Mutating a minibinder against a Flavobacteriales cytochrome c

Target sequence: MKLGIALFCCYIIFQFSWLSQNKPLKESIADGALIYNEFCVQCHLGKGEGVSGINPPLANSDYLFEDIDRSIRNVKYGLSGPIIVNDEEYNAVMLNNGLDDEEIADVMNYILNSWGNKTDDIVTKERVAGISE

Starting binder, 92 residues: SEERKRKRRDFLLGMLIEMVSRGDPRYLFYFGYVFLSLLEVMREDPDLGFSPEERRAIETFLAYLAAHPEEAERFARAVRADREERERAARQ

Backbone model:
Amino acid sequence: MKLGIALFCCYIIFQFSWLSQNKPLKESIADGALIYNEFCVQCHLGKGEGVSGINPPLANSDYLFEDIDRSIRNVKYGLSGPIIVNDEEYNAVMLNNGLDDEEIADVMNYILNSWGNKTDDIVTKERVAGISE
Amino acid sequence: SEERKRKRRDFLLGMLIEMVSRGDPRYLFYFGYVFLSLLEVMREDPDLGFSPEERRAIETFLAYLAAHPEEAERFARAVRADREERERAARQ
């Protein structure tokens, strides 16, 4: 009786601890929206539309969805040099923003699931932590 | 949090300096949020945490607007239009 209850409690605590390692996607998207409005909206604008020839779009971006890890790296370390987004060239600079791994994961999840963007891919803080320059 | 506010200020100021250093008037249309965000930080913290170099970058931007009144007017219109659109979207 007591041993079986103790093992069941440890099992439940272990399952809860494992589940709480990463926040739910819905919460990540909500936190990401706050971060987007603080760090990203000034250049990429309220609907992620960017500015043709100046700041690339995030909404319906082929560049973004081609390689999500590349885009995580760009947010984490900055981006300079020419890129092509939806058949248009951009050569702006996006500086390192100083966001931590969880904040980057949250804003990426917001971007990937907003303005008609949709993905089954989920960005975790561990995925961000594993991305090097 | 205080750390995130500092990250935001540092990032927005860096982007402003980068955009000004490019000298391309097209970037002026999108400085509005960066500049207004920095003014908010300056108003909320009377002991501004900006270095002399950072203050000089802000002064350079303001001097550029003063020297280019047509660009300054386009800048002001762009900022108002985008703010109104964002506010409209937030109410829906």

At the site, binder helix 1 ran from the target's helical E38, F39 and E103 to its N91–G98 loop, while binder helix 2 lay against target Q42, L45, V51 and I54. All structures and binding effects here were computed, not measured. Each step mutated the incumbent, the best design so far, and mutated positions are always the binder's.

Step 1. The mutations were R to K at position 4, Y to R at 27, Y to W at 30 and R to S at 86. R4 had salt-bridged target E38 and E103, both tyrosines touched target I54, and R86 grazed target N37 and V41. Predicted affinity stood far below the incumbent's. No reliable pose emerged, leaving the cause open.

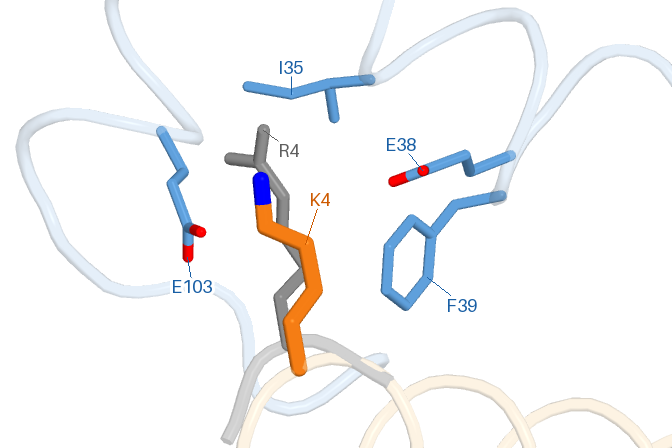
R to K at position 4 near target I35, E38, F39 and E103, with the old side chain gray, the new orange and target residues blue. Throughout, dashed lines are the polar contacts of just the one model drawn; only those that persist from model to model count as bonds in the text.

Step 2. R became H at position 8, E became D at 18, E became M at 85 and R became K at 86. R8 had hydrogen-bonded the backbone of target E38, E18 touched target V93, and E85 paired with target K47. Following these mutations, predicted binding was greatly reduced. The complex was too uncertain to interpret.

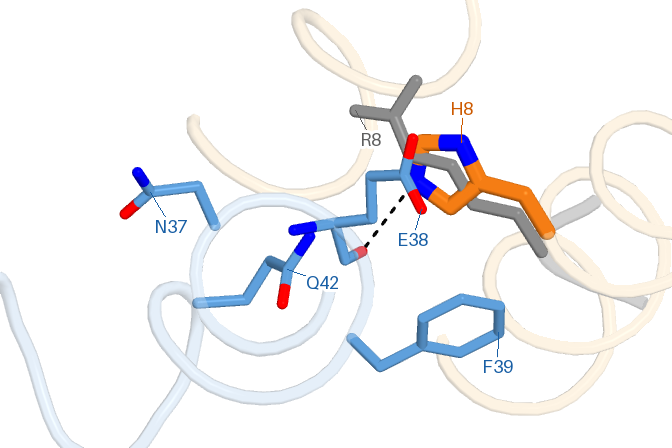
R to H at position 8, with target N37, E38, F39 and Q42.

Step 3. This step took R to L at position 8, R to E at 22, R to L at 26 and E to Y at 85. Binder R8 and R22 had bonded to the target backbone at E38 and N91, and R26 touched target I54. Relative to the incumbent, the variant was predicted to bind worse. Both leucines kept the packing, but the backbone bonds and the salt bridge to target K47 went, as did binder R4's bridge to target E38. Lost polar contacts were a plausible cause.

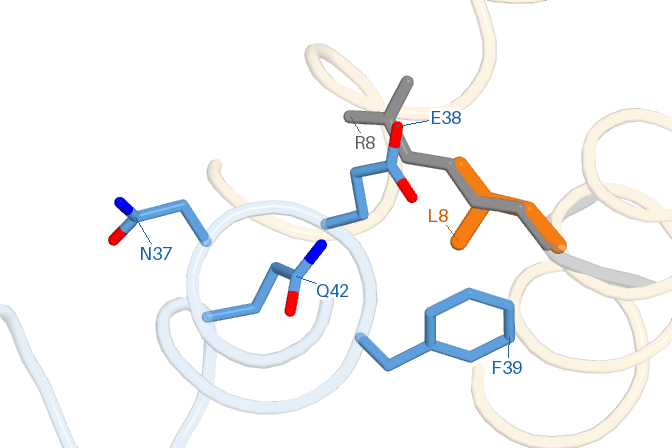
R to L at position 8, beside target N37, E38, F39 and Q42.

Step 4. The mutations were R to E at position 4, F to H at 11, M to L at 15 and E to V at 85. F11 had nestled among target F39, L95, N96 and N97, and M15 against target M94 and L95. Computed affinity fell steeply, with no dependable pose. Glutamate facing the acidic partners of R4, or a more polar ring at 11, could have contributed.

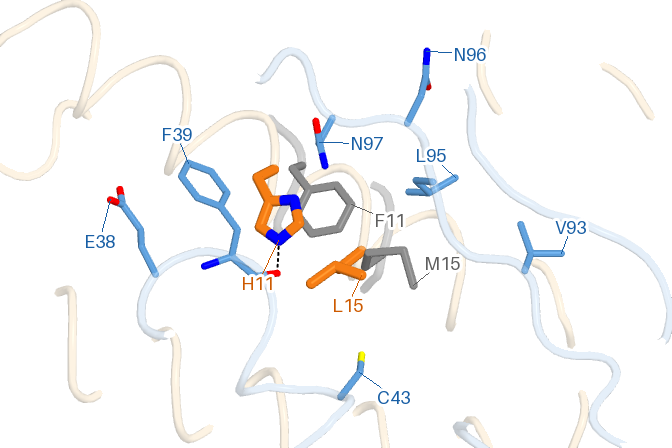
F to H at position 11 and M to L at 15, with target F39, V93 and L95 among their neighbors.

Step 5. K became R at position 7, L became Y at 12, Y became S at 33 and E became K at 85. K7 had bonded to target E103 and the G98 backbone, while L12 and Y33 rested on target Q42. Modelled engagement of the target waned. The pose was unresolved, so no single mutation could be blamed.

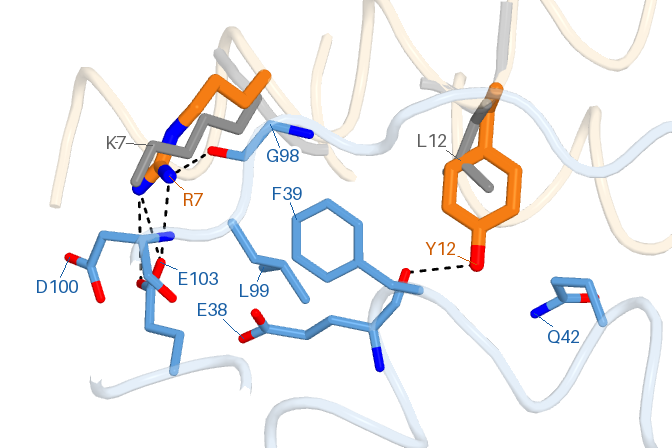
K to R at position 7 and L to Y at 12, near target F39, Q42, G98 and E103.

Step 6. This step took R to N at position 8, E to R at 18, R to M at 26 and Y to F at 30. The old residues had touched target E38 and F39, V93, I54, and the L45–V51–I54 patch, respectively. The set was predicted to be affinity-reducing. No trustworthy structure showed why.

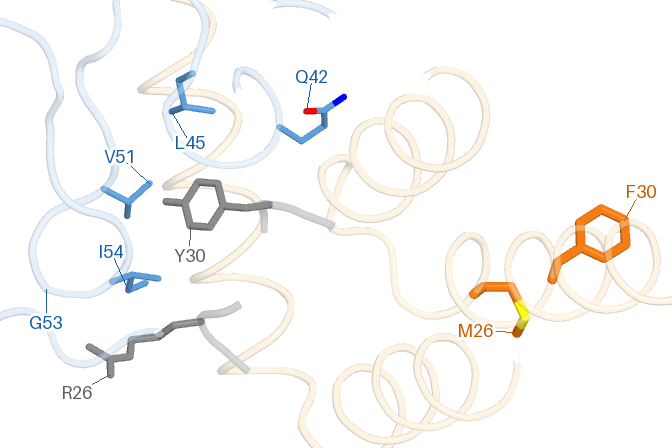
Y to F at position 30 and R to M at 26, overlaid on the earlier pose near target L45, V51 and I54.

Step 7. The mutations were L to Q at position 12, which had leaned on target Q42, and R to F at 22, which had bonded to the backbone of target N91. Predicted affinity stood below the incumbent's. Q12 only skimmed the surface, and F22, unable to donate a side-chain hydrogen bond, found no lasting partner. Either loss might have mattered.

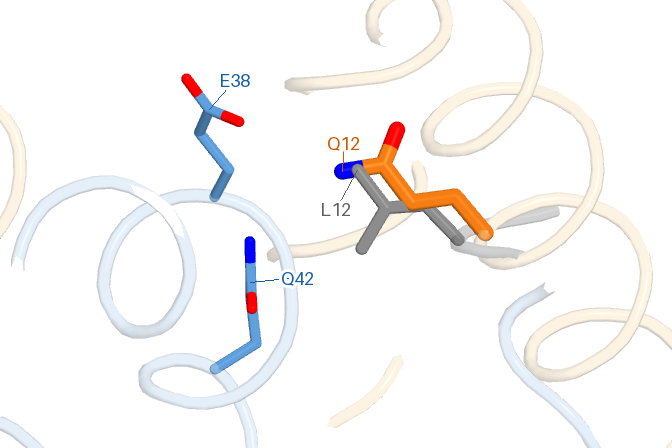
L to Q at position 12, with target E38 and Q42.

Step 8. E became P at position 18, beside target V93, and Y became D at 30, over target L45, V51 and I54. Following this pair, predicted binding was reduced. D30 traded its packing for a hydrogen bond to target N55, P18 lost contact, and binder R22 released target N91. Proline may have distorted helix 1.

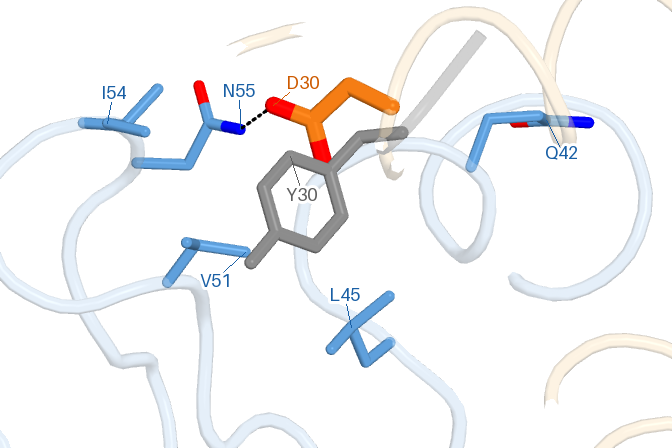
Y to D at position 30, with target Q42, L45, V51, I54 and N55.

Step 9. This step took R to K at position 4, K to Y at 7, E to Q at 18 and Y to L at 33. R4 and K7 had shared target E103, E18 touched target V93, and Y33 covered target Q42 and L45. The variant was predicted to bind far worse than the incumbent. No credible pose formed, though removing a positive charge beside target E103 was one suspect.

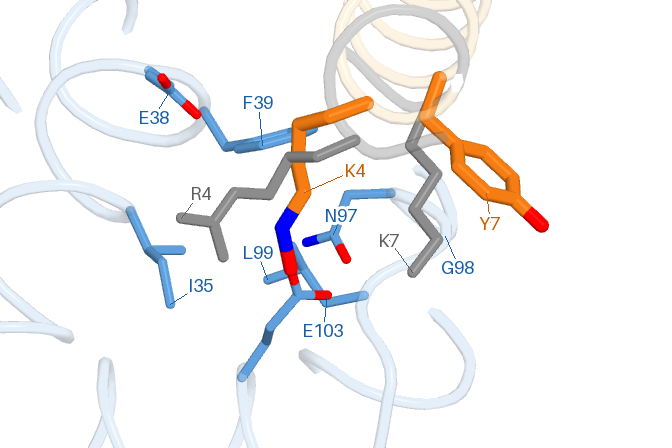
K to Y at position 7 and R to K at 4, near target E38, F39, G98 and E103.

Step 10. The mutations were R to M at position 8, G to H at 14, Y to F at 30 and V to L at 34. The old residues had met target E38, L95 (barely), I54 and Q42, respectively. Computed affinity dropped sharply. Added bulk at 14 or 34 might have crowded the interface, but the pose was too doubtful to tell.

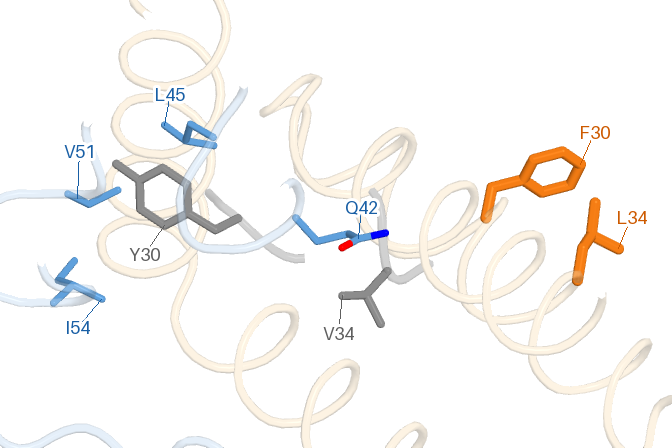
Y to F at position 30 and V to L at 34, overlaid on the earlier pose beside target Q42, L45, V51 and I54.

Step 11. Y became Q at position 27, which had packed against target I54, and R became M at 83, which had no regular target contact. Predicted engagement persisted essentially unchanged, and the incumbent stayed. Q27 merely brushed target I54 and A92, suggesting that the ring was dispensable here.

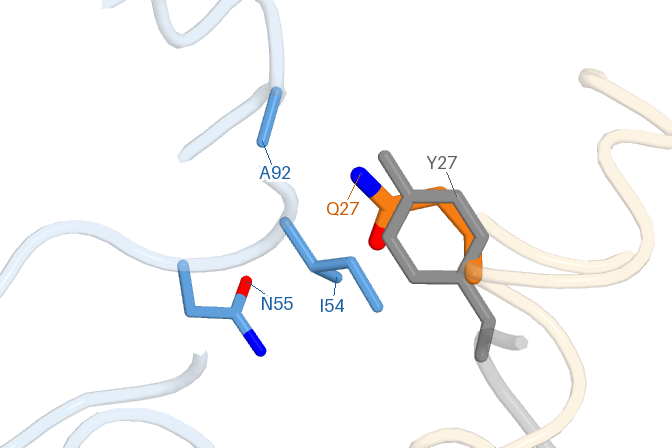
Y to Q at position 27, with target I54, N55 and A92.

Step 12. This step took G to A at position 14, Y to T at 30, M to I at 42 and R to Q at 86. Y30 had covered target L45, V51 and I54, G14 and R86 hardly reached the target, and M42 had no stable contact. The set was predicted to be affinity-enhancing and became the incumbent. T30 packed against target C43 and hydrogen-bonded N55, while Q86 met target V41 and bonded to the G46 backbone. Unlike aspartate in step 8, threonine combined the bond with packing, which may have helped, though no mutation was isolated.

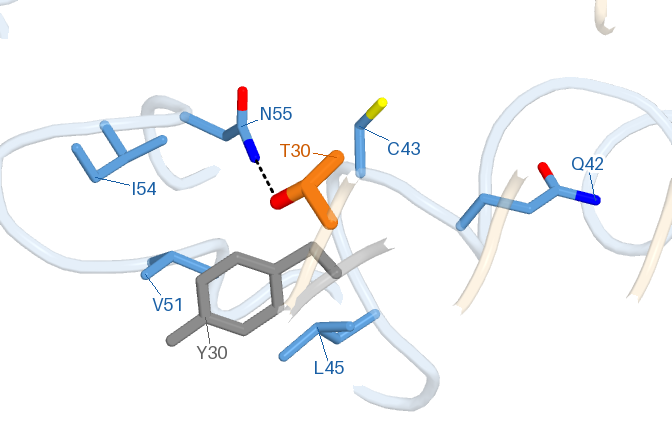
Y to T at position 30, with target Q42, C43, L45, V51, I54 and N55.

Step 13. The mutations were M to Q at position 15, which had rested on target L95, and Y to F at 27, on target I54. Predicted affinity stood below the new incumbent's. Q15 bonded to the backbone of target V93 and L95, and F27 reached A92 as well as I54. However, binder T30 lost its bond to target N55, possibly outweighing those gains.

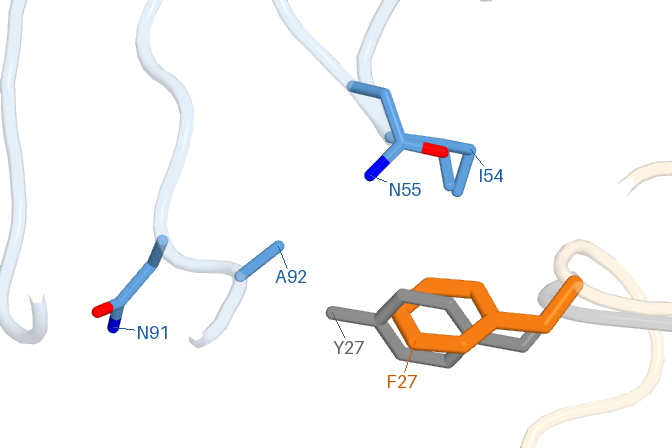
Y to F at position 27, with target I54, N55, N91 and A92.

Step 14. Again M became Q at position 15 and Y became F at 27, facing target L95 and I54, now with F to M at 31 and E to R at 87, neither in steady target contact. Following these mutations, predicted binding was enhanced, and all four were carried forward. Q15 and F27 made the same contacts as in step 13, but T30 kept its bond to target N55. The difference lay in M31, R87 or both, presumably acting indirectly, since neither engaged the target.

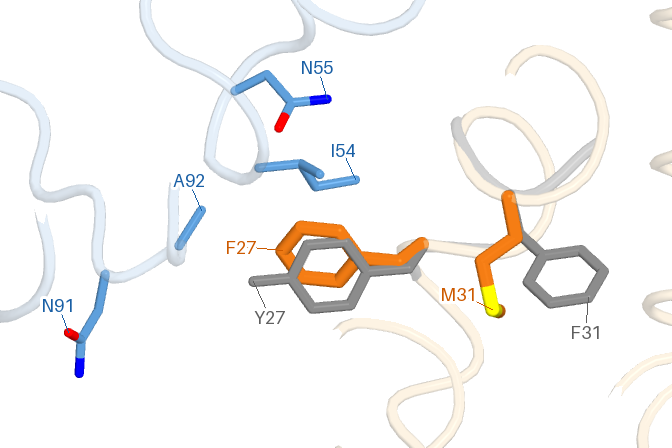
Y to F at position 27 and F to M at 31, with target I54, N55, N91 and A92.

Step 15. This step took R to W at position 26 and F to W at 27. Both had touched target I54, and F27 also A92. Relative to the incumbent, the variant was predicted to bind far worse, although binder E85 regained its salt bridge to target K47. W26 held target I54, but W27 kept only A92. Adjacent indoles were perhaps too bulky for these loops.

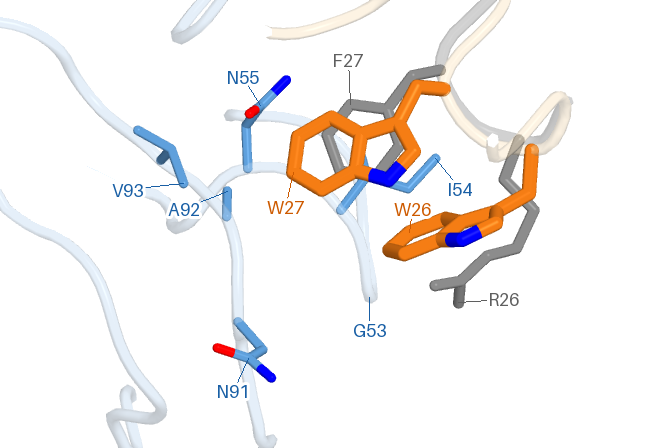
F to W at position 27 and R to W at 26, near target G53, I54, N55 and A92.

Step 16. The mutations were A back to G at position 14, which grazed target L95, and Y to F at 64, in helix 3 without steady target contact. Computed affinity climbed, making this the incumbent. Neither residue gained a partner. Binder T30 added packing on target Q42 while Y33 left target V41, shifts that did not clearly explain the gain.

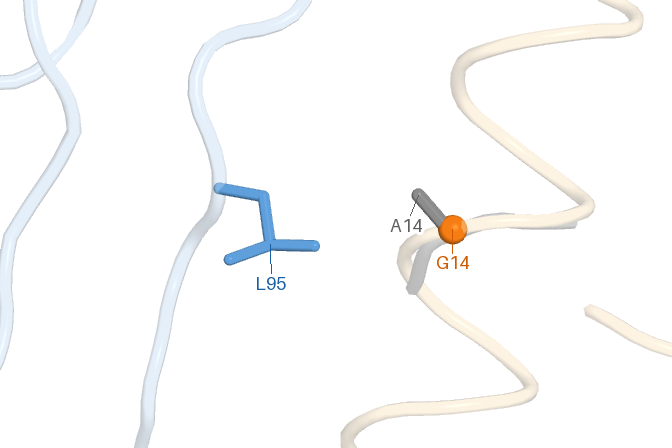
A to G at position 14, beside target L95.

Step 17. L became H at position 28, in helix 2, and A became R at 89, in helix 4. Neither had consistently touched the target. Modelled engagement waned markedly. The new residues also stayed clear, yet binder T30 lost its packing on target Q42 and its bond to N55. Histidine may have unsettled the support for helix 2.

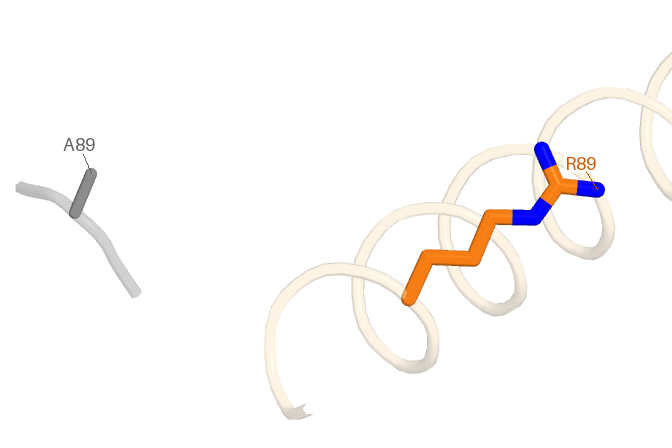
A to R at position 89, with the old binder overlaid on the new pose and no target residue near enough to draw.

Step 18. This step took R to M at position 8, L to I at 12, F to G at 27 and S to P at 37. R8 had bonded to the backbone of target E38, L12 and S37 met target Q42, and F27 lay on target I54 and A92. The set was predicted to be strongly affinity-reducing. M8 and I12 still packed, but the backbone bond vanished, G27 and P37 lost contact, and binder K7 lost a salt bridge to target D100. Glycine and proline probably also weakened helix 2.

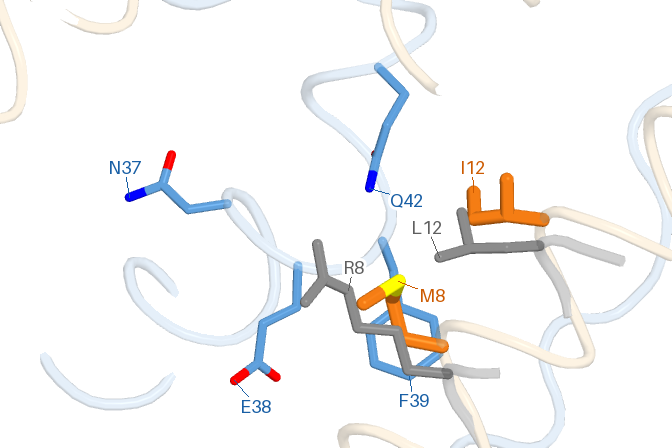
R to M at position 8 and L to I at 12, with target N37, E38, F39 and Q42.

The best design came from step 16, with a confidently modelled interface and far better predicted binding than the start. It carried Q15, F27, T30, M31, I42, F64, Q86 and R87.

Final sequence: SEERKRKRRDFLLGQLIEMVSRGDPRFLFTMGYVFLSLLEVIREDPDLGFSPEERRAIETFLAFLAAHPEEAERFARAVRADREEQRRAARQ

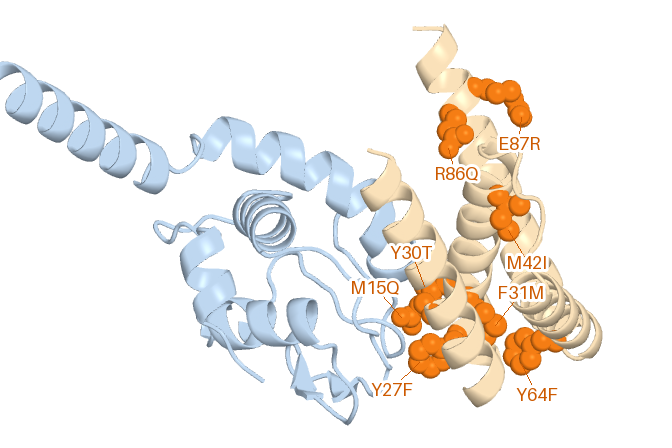
The final complex, target pale blue and binder pale orange, with side chains that differ from the start as orange spheres.

The predictions favored keeping binder R4 and K7 against the acidic patch of target E38, D100 and E103, and F11 against target F39 and L95. They favored hydrogen-bond donors toward the target backbone: R8 to E38, R22 to N91 and, given suitable changes elsewhere, Q15 to V93 and L95. Target Q42 was enclosed by binder L12, Y33, V34 and S37. Position 30 suited a small, neutral hydroxyl side chain that packed on target C43 and bonded to N55, and position 27 accepted a single ring against target I54 and A92.

The predictions disfavored variants that replaced the basic residues at 4, 7, 8 or 22, put tryptophans at both 26 and 27, or placed proline in the contacting helices. Those mutations all came in groups, so individual blame remained uncertain. Positions without target contact also mattered, and computed affinity fell in both steps that broke the bond from binder T30 to target N55.